Interviewer: The target is the YbaK/aminoacyl-tRNA synthetase-associated domain-containing protein from Actinomadura: MKDALTIHRALLERETLHEIVRLPAAIAHADELPRSLGLPAGRCLVTRVYACNDVHRGSRFLVGVIVPAGVRPPAERVRLAVGARLIRPARPDLVNTVTEYAAGLVCPLLLPESMPLLIDEETVGELPVDDVVYTATGEASTALGIRALDLFALSGAKPVDLRNGRMTGDHDPGAGPGPREIGQIAKPRAREQAAGKAAGQAAGSATSGRARLTLPR

The starting binder is a nanobody, numbered sequentially along its chain: QVQLVESGGGSVQPGGSLRLSCVVSGYTFSSLDKGWFRQVPGKGLEWVSGIDGDDDSTYYADSVKGRFTISQDNAKNTVYLQMNSLKPEDTAMYYCAADLWGFISGYSYEYWGKGTQVTVSS

Backbone model:
Amino acid sequence: MKDALTIHRALLERETLHEIVRLPAAIAHADELPRSLGLPAGRCLVTRVYACNDVHRGSRFLVGVIVPAGVRPPAERVRLAVGARLIRPARPDLVNTVTEYAAGLVCPLLLPESMPLLIDEETVGELPVDDVVYTATGEASTALGIRALDLFALSGAKPVDLRNGRMTGDHDPGAGPGPREIGQIAKPRAREQAAGKAAGQAAGSATSGRARLTLPR
Amino acid sequence: QVQLVESGGGSVQPGGSLRLSCVVSGYTFSSLDKGWFRQVPGKGLEWVSGIDGDDDSTYYADSVKGRFTISQDNAKNTVYLQMNSLKPEDTAMYYCAADLWGFISGYSYEYWGKGTQVTVSS
Repeated sequence: MKDALTIHRALLERETLHEIVRLPAAIAHADELPRSLGLPAGRCLVTRVYACNDVHRGSRFLVGVIVPAGVRPPAERVRLAVGARLIRPARPDLVNTVTEYAAGLVCPLLLPESMPLLIDEETVGELPVDDVVYTATGEASTALGIRALDLFALSGAKPVDLRNGRMTGDHDPGAGPGPREIGQIAKPRAREQAAGKAAGQAAGSATSGRARLTLPR
Repeated sequence: QVQLVESGGGSVQPGGSLRLSCVVSGYTFSSLDKGWFRQVPGKGLEWVSGIDGDDDSTYYADSVKGRFTISQDNAKNTVYLQMNSLKPEDTAMYYCAADLWGFISGYSYEYWGKGTQVTVSS
């Protein structure tokens, strides 16, 4: 599992100024960071993770969305931004397996290169250029403090308009019965998957594969 | 390694019943969604039924609704498909599938069994 040491080593290699902060009490979710650190929610960023089904590529993928603590982007806006047919909140075990971070504590750094990472354009416009923001490290006892500009640049997040959701999806895309999925039902991908456990189940979902880091200019 | 082993297939006359079983191993059973699919020779794969691993919600294709029942037993790591009022058009290879991604009625399940044959004929 990725943790504060993993992140720290990567940022040292990039010569990026940062700090690993020890929290006064263990947290279960990055939404707790403002209370834990005594900071405004706008200084604490959360990476929310969604599972997507992409008919075009015949594959499934996770997408990360960077938002301020306490903010939930409308799932339909996220679905449209990545061109997915179906979207839902990613299950914790899937997040753990694919990102190698503990679910709820995902850092936007060192994510798989195949995993899209979005940030709300309004959030980008509100980021303090020289100020430090805080985010999760994959572990309950620490937080990453880093300049907002460096986090945005190194994460490689794509700015997208996610705030128009008040009209269509300001409710939690949680785990209700029936289709928790939003979008159109995908057609069968069929027989290749009926052949059983190909190593391919690791290729798309489990990944200690190449990590997402972008070089600063 | 996630493995799925189906059983309970066979031959039955129209109007008869069969119960398929699928034992799932190699992962926490309750964390997986389970589904049943079928394939008639020369036709595409058809989703039949699914069950949510967390809350036991059940889902059915219109073609089997009211006749088939999916259920699961977490203590035995087993998912079942009770098939009643069987028709000749239910003749197919039936596959058990399991998935972490949560698209229960979707066709992109990650783990698959080898299938069990169901034949409905007079």

Designer: All structures and binding effects here come from computation, not measurement.

Interviewer: The first round is E110L, in the binder's CDR3 loop, where the glutamate forms a salt bridge with target R60. True or false: the binder no longer binds as well.

Designer: True, it is predicted to bind less well, and no reliable pose emerges. Leucine cannot pair with arginine's positive charge, which probably explains the loss.

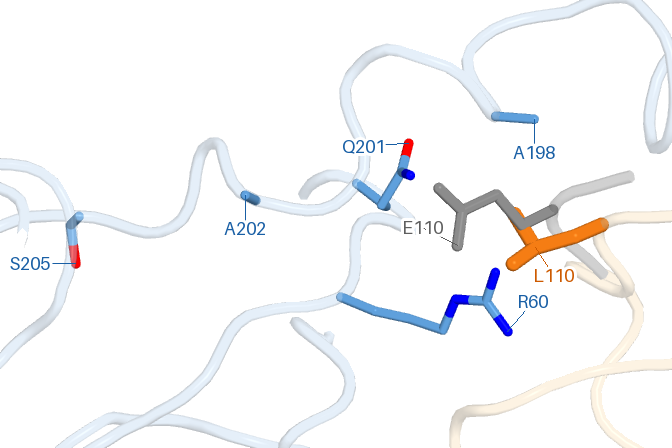
E110L near target R60, with the old side chain gray, the new one orange and target residues blue. Only one of the repeated predictions is pictured each time, with dashes for its possible hydrogen bonds; only those that persist from model to model count as bonds in the text.

Interviewer: In CDR2, D55 only grazes target A175. What happens to binding with D55Y?

Designer: It is expected to drop, so the starting design remains the current lead. The pose is uncertain, and that faint contact doesn't explain the result.

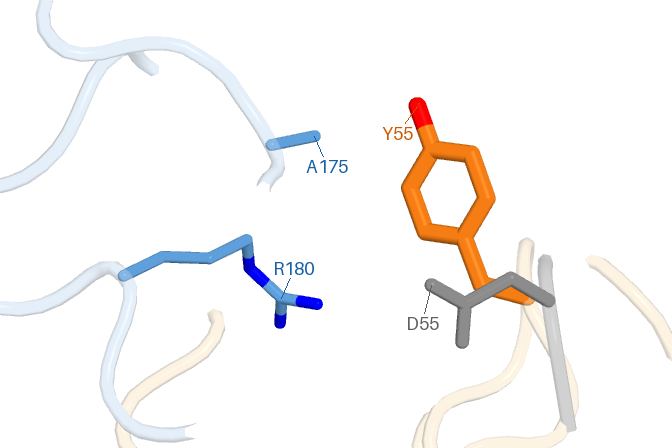
D55Y overlaid on the earlier pose, with target A175 and R180.

Interviewer: S108 in CDR3 hydrogen-bonds to target N53 and rests against target R60, with a backbone hydrogen bond there too. My colleague thinks S108N binds more poorly. Is that so?

Designer: No, it is predicted to bind more strongly and becomes the current lead. Asparagine keeps those contacts while the pose shifts. Binder D54 gains a salt bridge with target R91, though CDR3 loses a backbone hydrogen bond to target R88 and its contacts with target E181. The benefit may come from that repositioning.

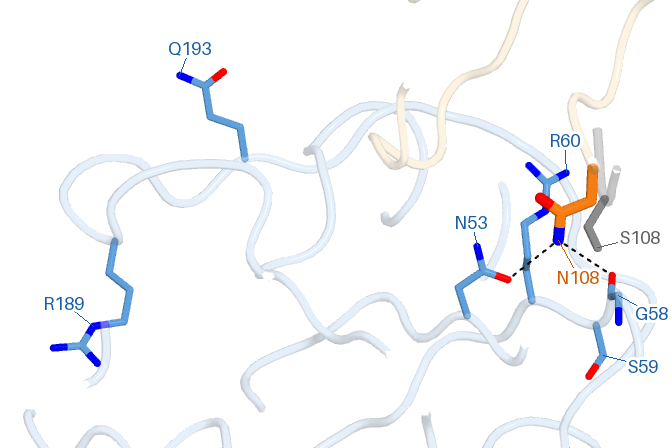
S108N with target N53, G58, S59 and R60.

Interviewer: G106 in CDR3 has no lasting target contact. True or false: G106S weakens binding.

Designer: False, modelled binding improves, and the edit is carried forward. Serine hydrogen-bonds to target N53, and the pose adjusts, bringing binder F103 against target R60. A second polar partner for N53 plausibly steadies the loop.

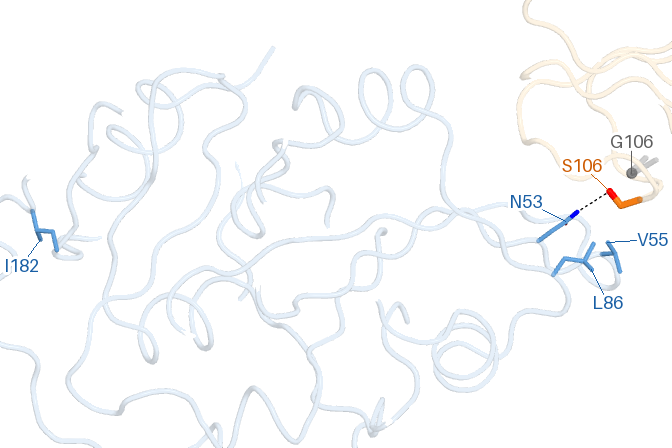
G106S with target N53, V55 and L86.

Interviewer: D99 in CDR3 makes a salt bridge with target R60. What does D99W do to binding?

Designer: Predicted binding falls steeply, with no dependable pose. Tryptophan removes the complementary charge and probably adds more bulk than fits.

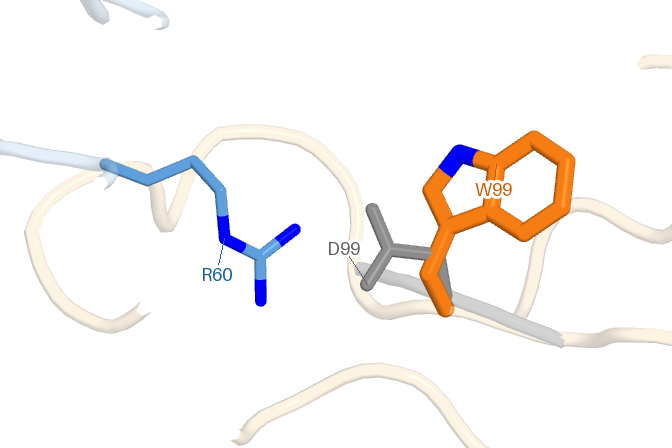
D99W overlaid on the earlier pose, with target R60.

Interviewer: W101 in CDR3 nestles against target A51, R60, F61, L62 and L94. Is my colleague right to expect poorer binding from W101Q?

Designer: Yes, far poorer in the prediction, and the binder cannot be placed reliably. A smaller, polar glutamine presumably cannot cover this largely hydrophobic patch as the broad ring does.

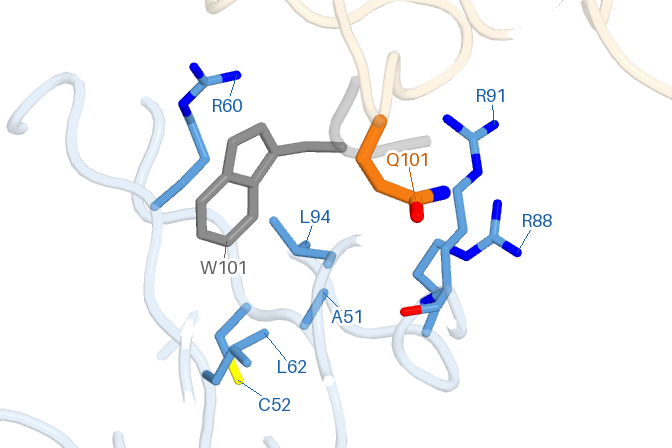
W101Q overlaid on the earlier pose, with target A51, R60, L62 and L94.

Interviewer: Next door, G102 brushes target R88 and R91. True or false: G102K binds less well than the current lead.

Designer: True, computed binding is much weaker, with no settled pose. Lysine brings positive charge near two arginines, though simply adding a side chain could be the trouble.

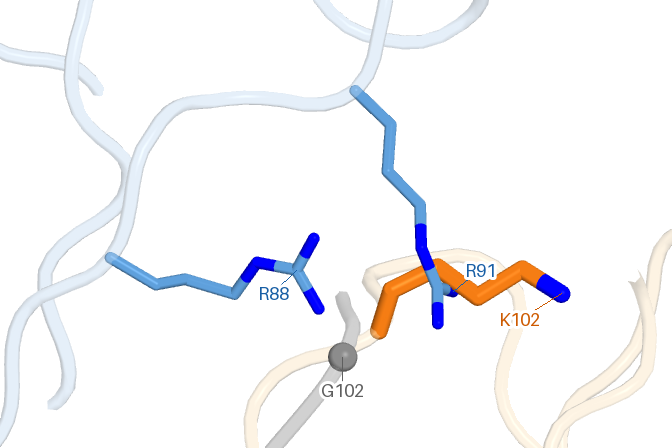
G102K overlaid on the earlier pose, with target R88 and R91.

Interviewer: F103 in CDR3 lies against target A51, C52, N53, R60, L86, I87 and R88. What happens with F103Y?

Designer: Binding is expected to fall sharply. There is no trustworthy pose to inspect, but the added hydroxyl may not suit a snug, partly nonpolar site.

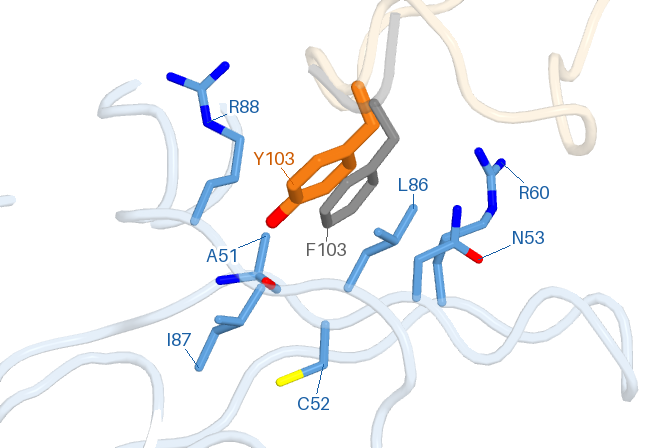
F103Y overlaid on the earlier pose, with target A51, C52, N53 and L86.

Interviewer: Back at binder G102, lightly touching target R88 and R91, my colleague suspects G102I weakens binding. Do you agree?

Designer: Yes, the predicted loss is large, and the pose is unresolved. Isoleucine is uncharged, so repulsion cannot explain both edits here. Crowding or lost backbone freedom could.

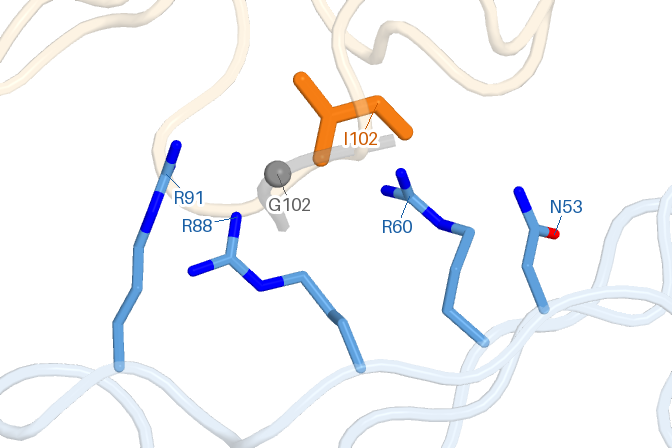
G102I overlaid on the earlier pose, with target R88 and R91.

Interviewer: G53 in the binder's CDR2 just reaches target R91. True or false: G53A costs binding.

Designer: False, it is predicted to bind better and joins the current lead. The pose shifts, yet alanine still only skims R91, so the contacts don't explain the gain. It might stiffen the loop between binder D52 and D54.

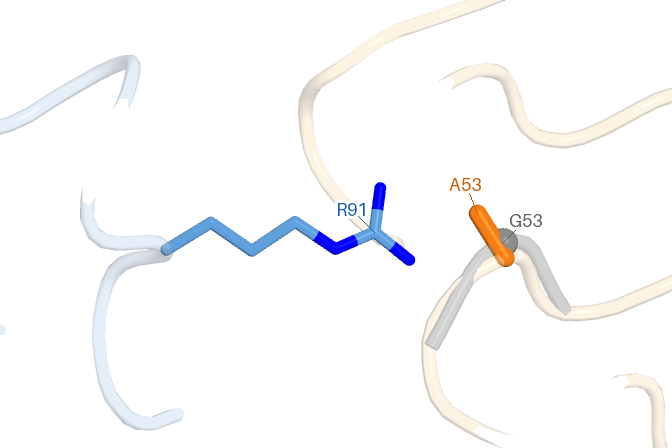
G53A near target R91, with the old binder overlaid on the new pose.

Interviewer: Y109 in CDR3 has only a glancing contact with target R60. Where does binding go with Y109R?

Designer: Far down, by prediction. The arginine grazes target R60, S205 and A211, the pose moves, and binder N108 loses its hydrogen bond to target N53. Positive charge near R60, or removal of the ring, may unsettle the loop.

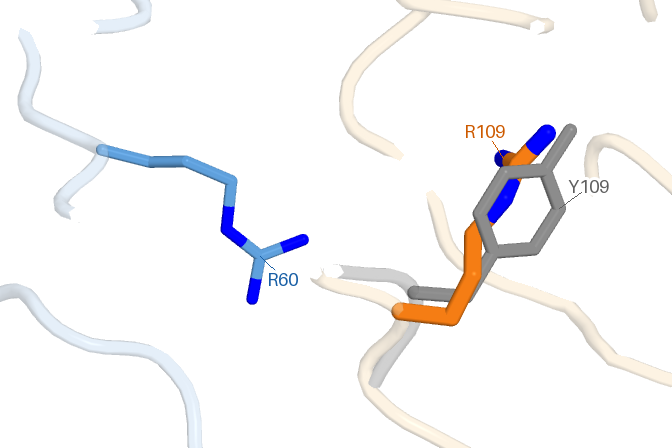
Y109R near target R60, with the old binder overlaid on the new pose.

Interviewer: G102S replaces the binder glycine that brushes target R88 and R91. My colleague expects poorer binding. What is your opinion?

Designer: The prediction agrees: much poorer, with no convincing pose. Even a small side chain is costly, suggesting that this position needs glycine's minimal size or unusual backbone angles.

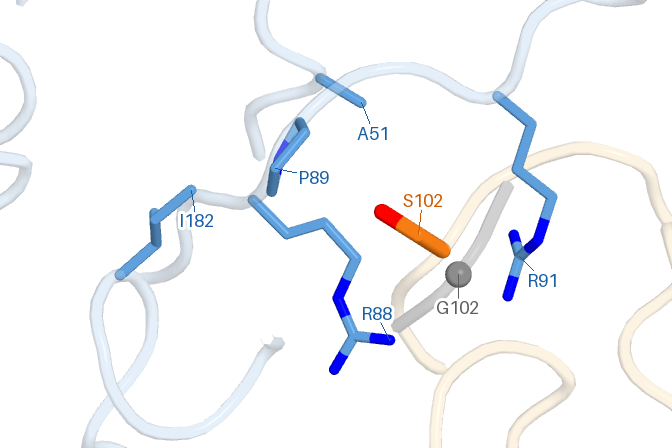
G102S with target R88, P89 and R91.

Interviewer: This round repeats F103Y, now with G53A present and the phenylalanine contacting target A51, C52, N53, L86, I87 and R88. True or false: it binds less well than the current lead.

Designer: True, modelled binding is again far weaker. Tyrosine hydrogen-bonds to the backbone of target A51 but keeps its packing only with L86 and R88. In the shifted pose, binder Y27 and S31 gain contacts with target D93, while binder S106 loses its bond to target N53. The new contacts apparently cannot repay those losses.

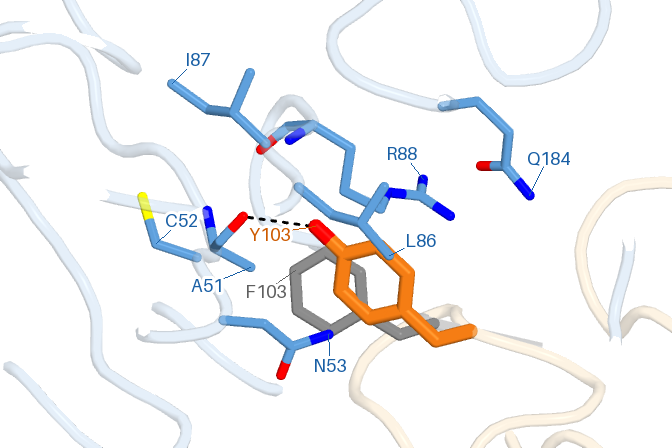
F103Y with target A51, N53, L86 and R88.

Interviewer: And what happens with F103V, replacing that same ring across target A51 to N53 and L86 to R88?

Designer: Predicted binding drops heavily, leaving no clear pose. Valine is hydrophobic but probably too short to span both strands.

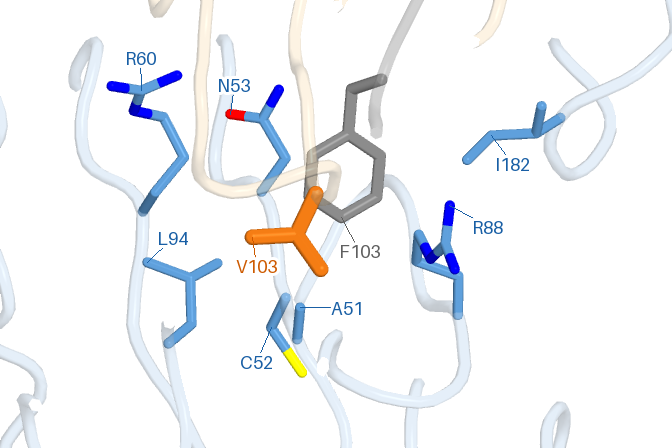
F103V overlaid on the earlier pose, with target A51, C52, N53 and R88.

Interviewer: Y27 in CDR1 makes marginal contact with target D93. Is Y27W a poorer binder, as my colleague thinks?

Designer: Yes, it is computed to bind less well. The pose shifts and tryptophan merely grazes target T97, so the larger ring seems to find no useful packing.

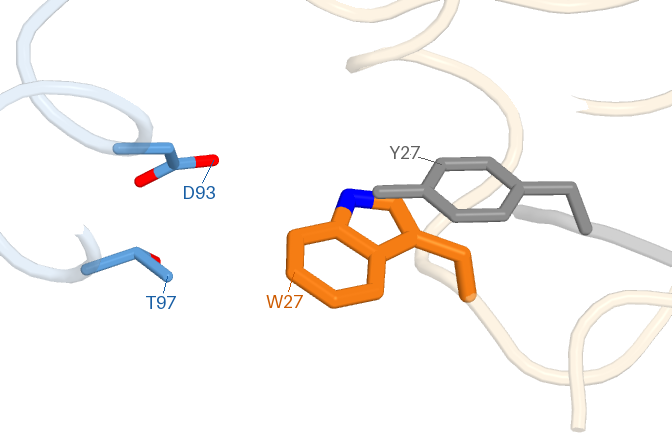
Y27W with target D93 and T97.

Interviewer: Which design is best overall?

Designer: The one carrying G53A, G106S and S108N, predicted to bind far better than the start, with a confidently modelled interface: QVQLVESGGGSVQPGGSLRLSCVVSGYTFSSLDKGWFRQVPGKGLEWVSGIDADDDSTYYADSVKGRFTISQDNAKNTVYLQMNSLKPEDTAMYYCAADLWGFISSYNYEYWGKGTQVTVSS

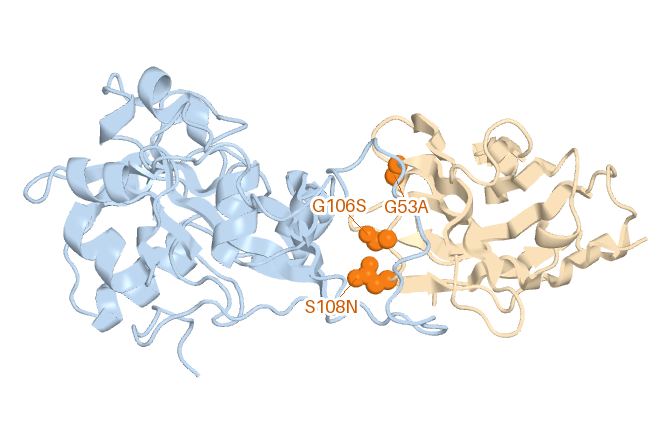
The final complex, with the target pale blue, the binder pale orange and the side chains that differ from the start as orange spheres.

Interviewer: So what does this target want from a binder?

Designer: The predictions favor acidic side chains facing its arginines. Binder D33, D52 and D54 pair with target R91, D54 also with target R88, and binder D99 with target R60. Binder D55 and E110 are worth keeping too.

For packing, they favor tryptophan at binder position 101 and phenylalanine at 103, lying on the target's strands with glycine between them. Small polar side chains, binder S106 and N108, supply hydrogen bonds to target N53, and alanine is preferred to glycine at binder position 53.

On the binder, they argue against trading acids for hydrophobic residues, adding a side chain at 102, shrinking either aromatic anchor or giving F103 a hydroxyl. Arginine at 109 and tryptophan at 27 are also disfavored, so a residue with little target contact is not necessarily free to change.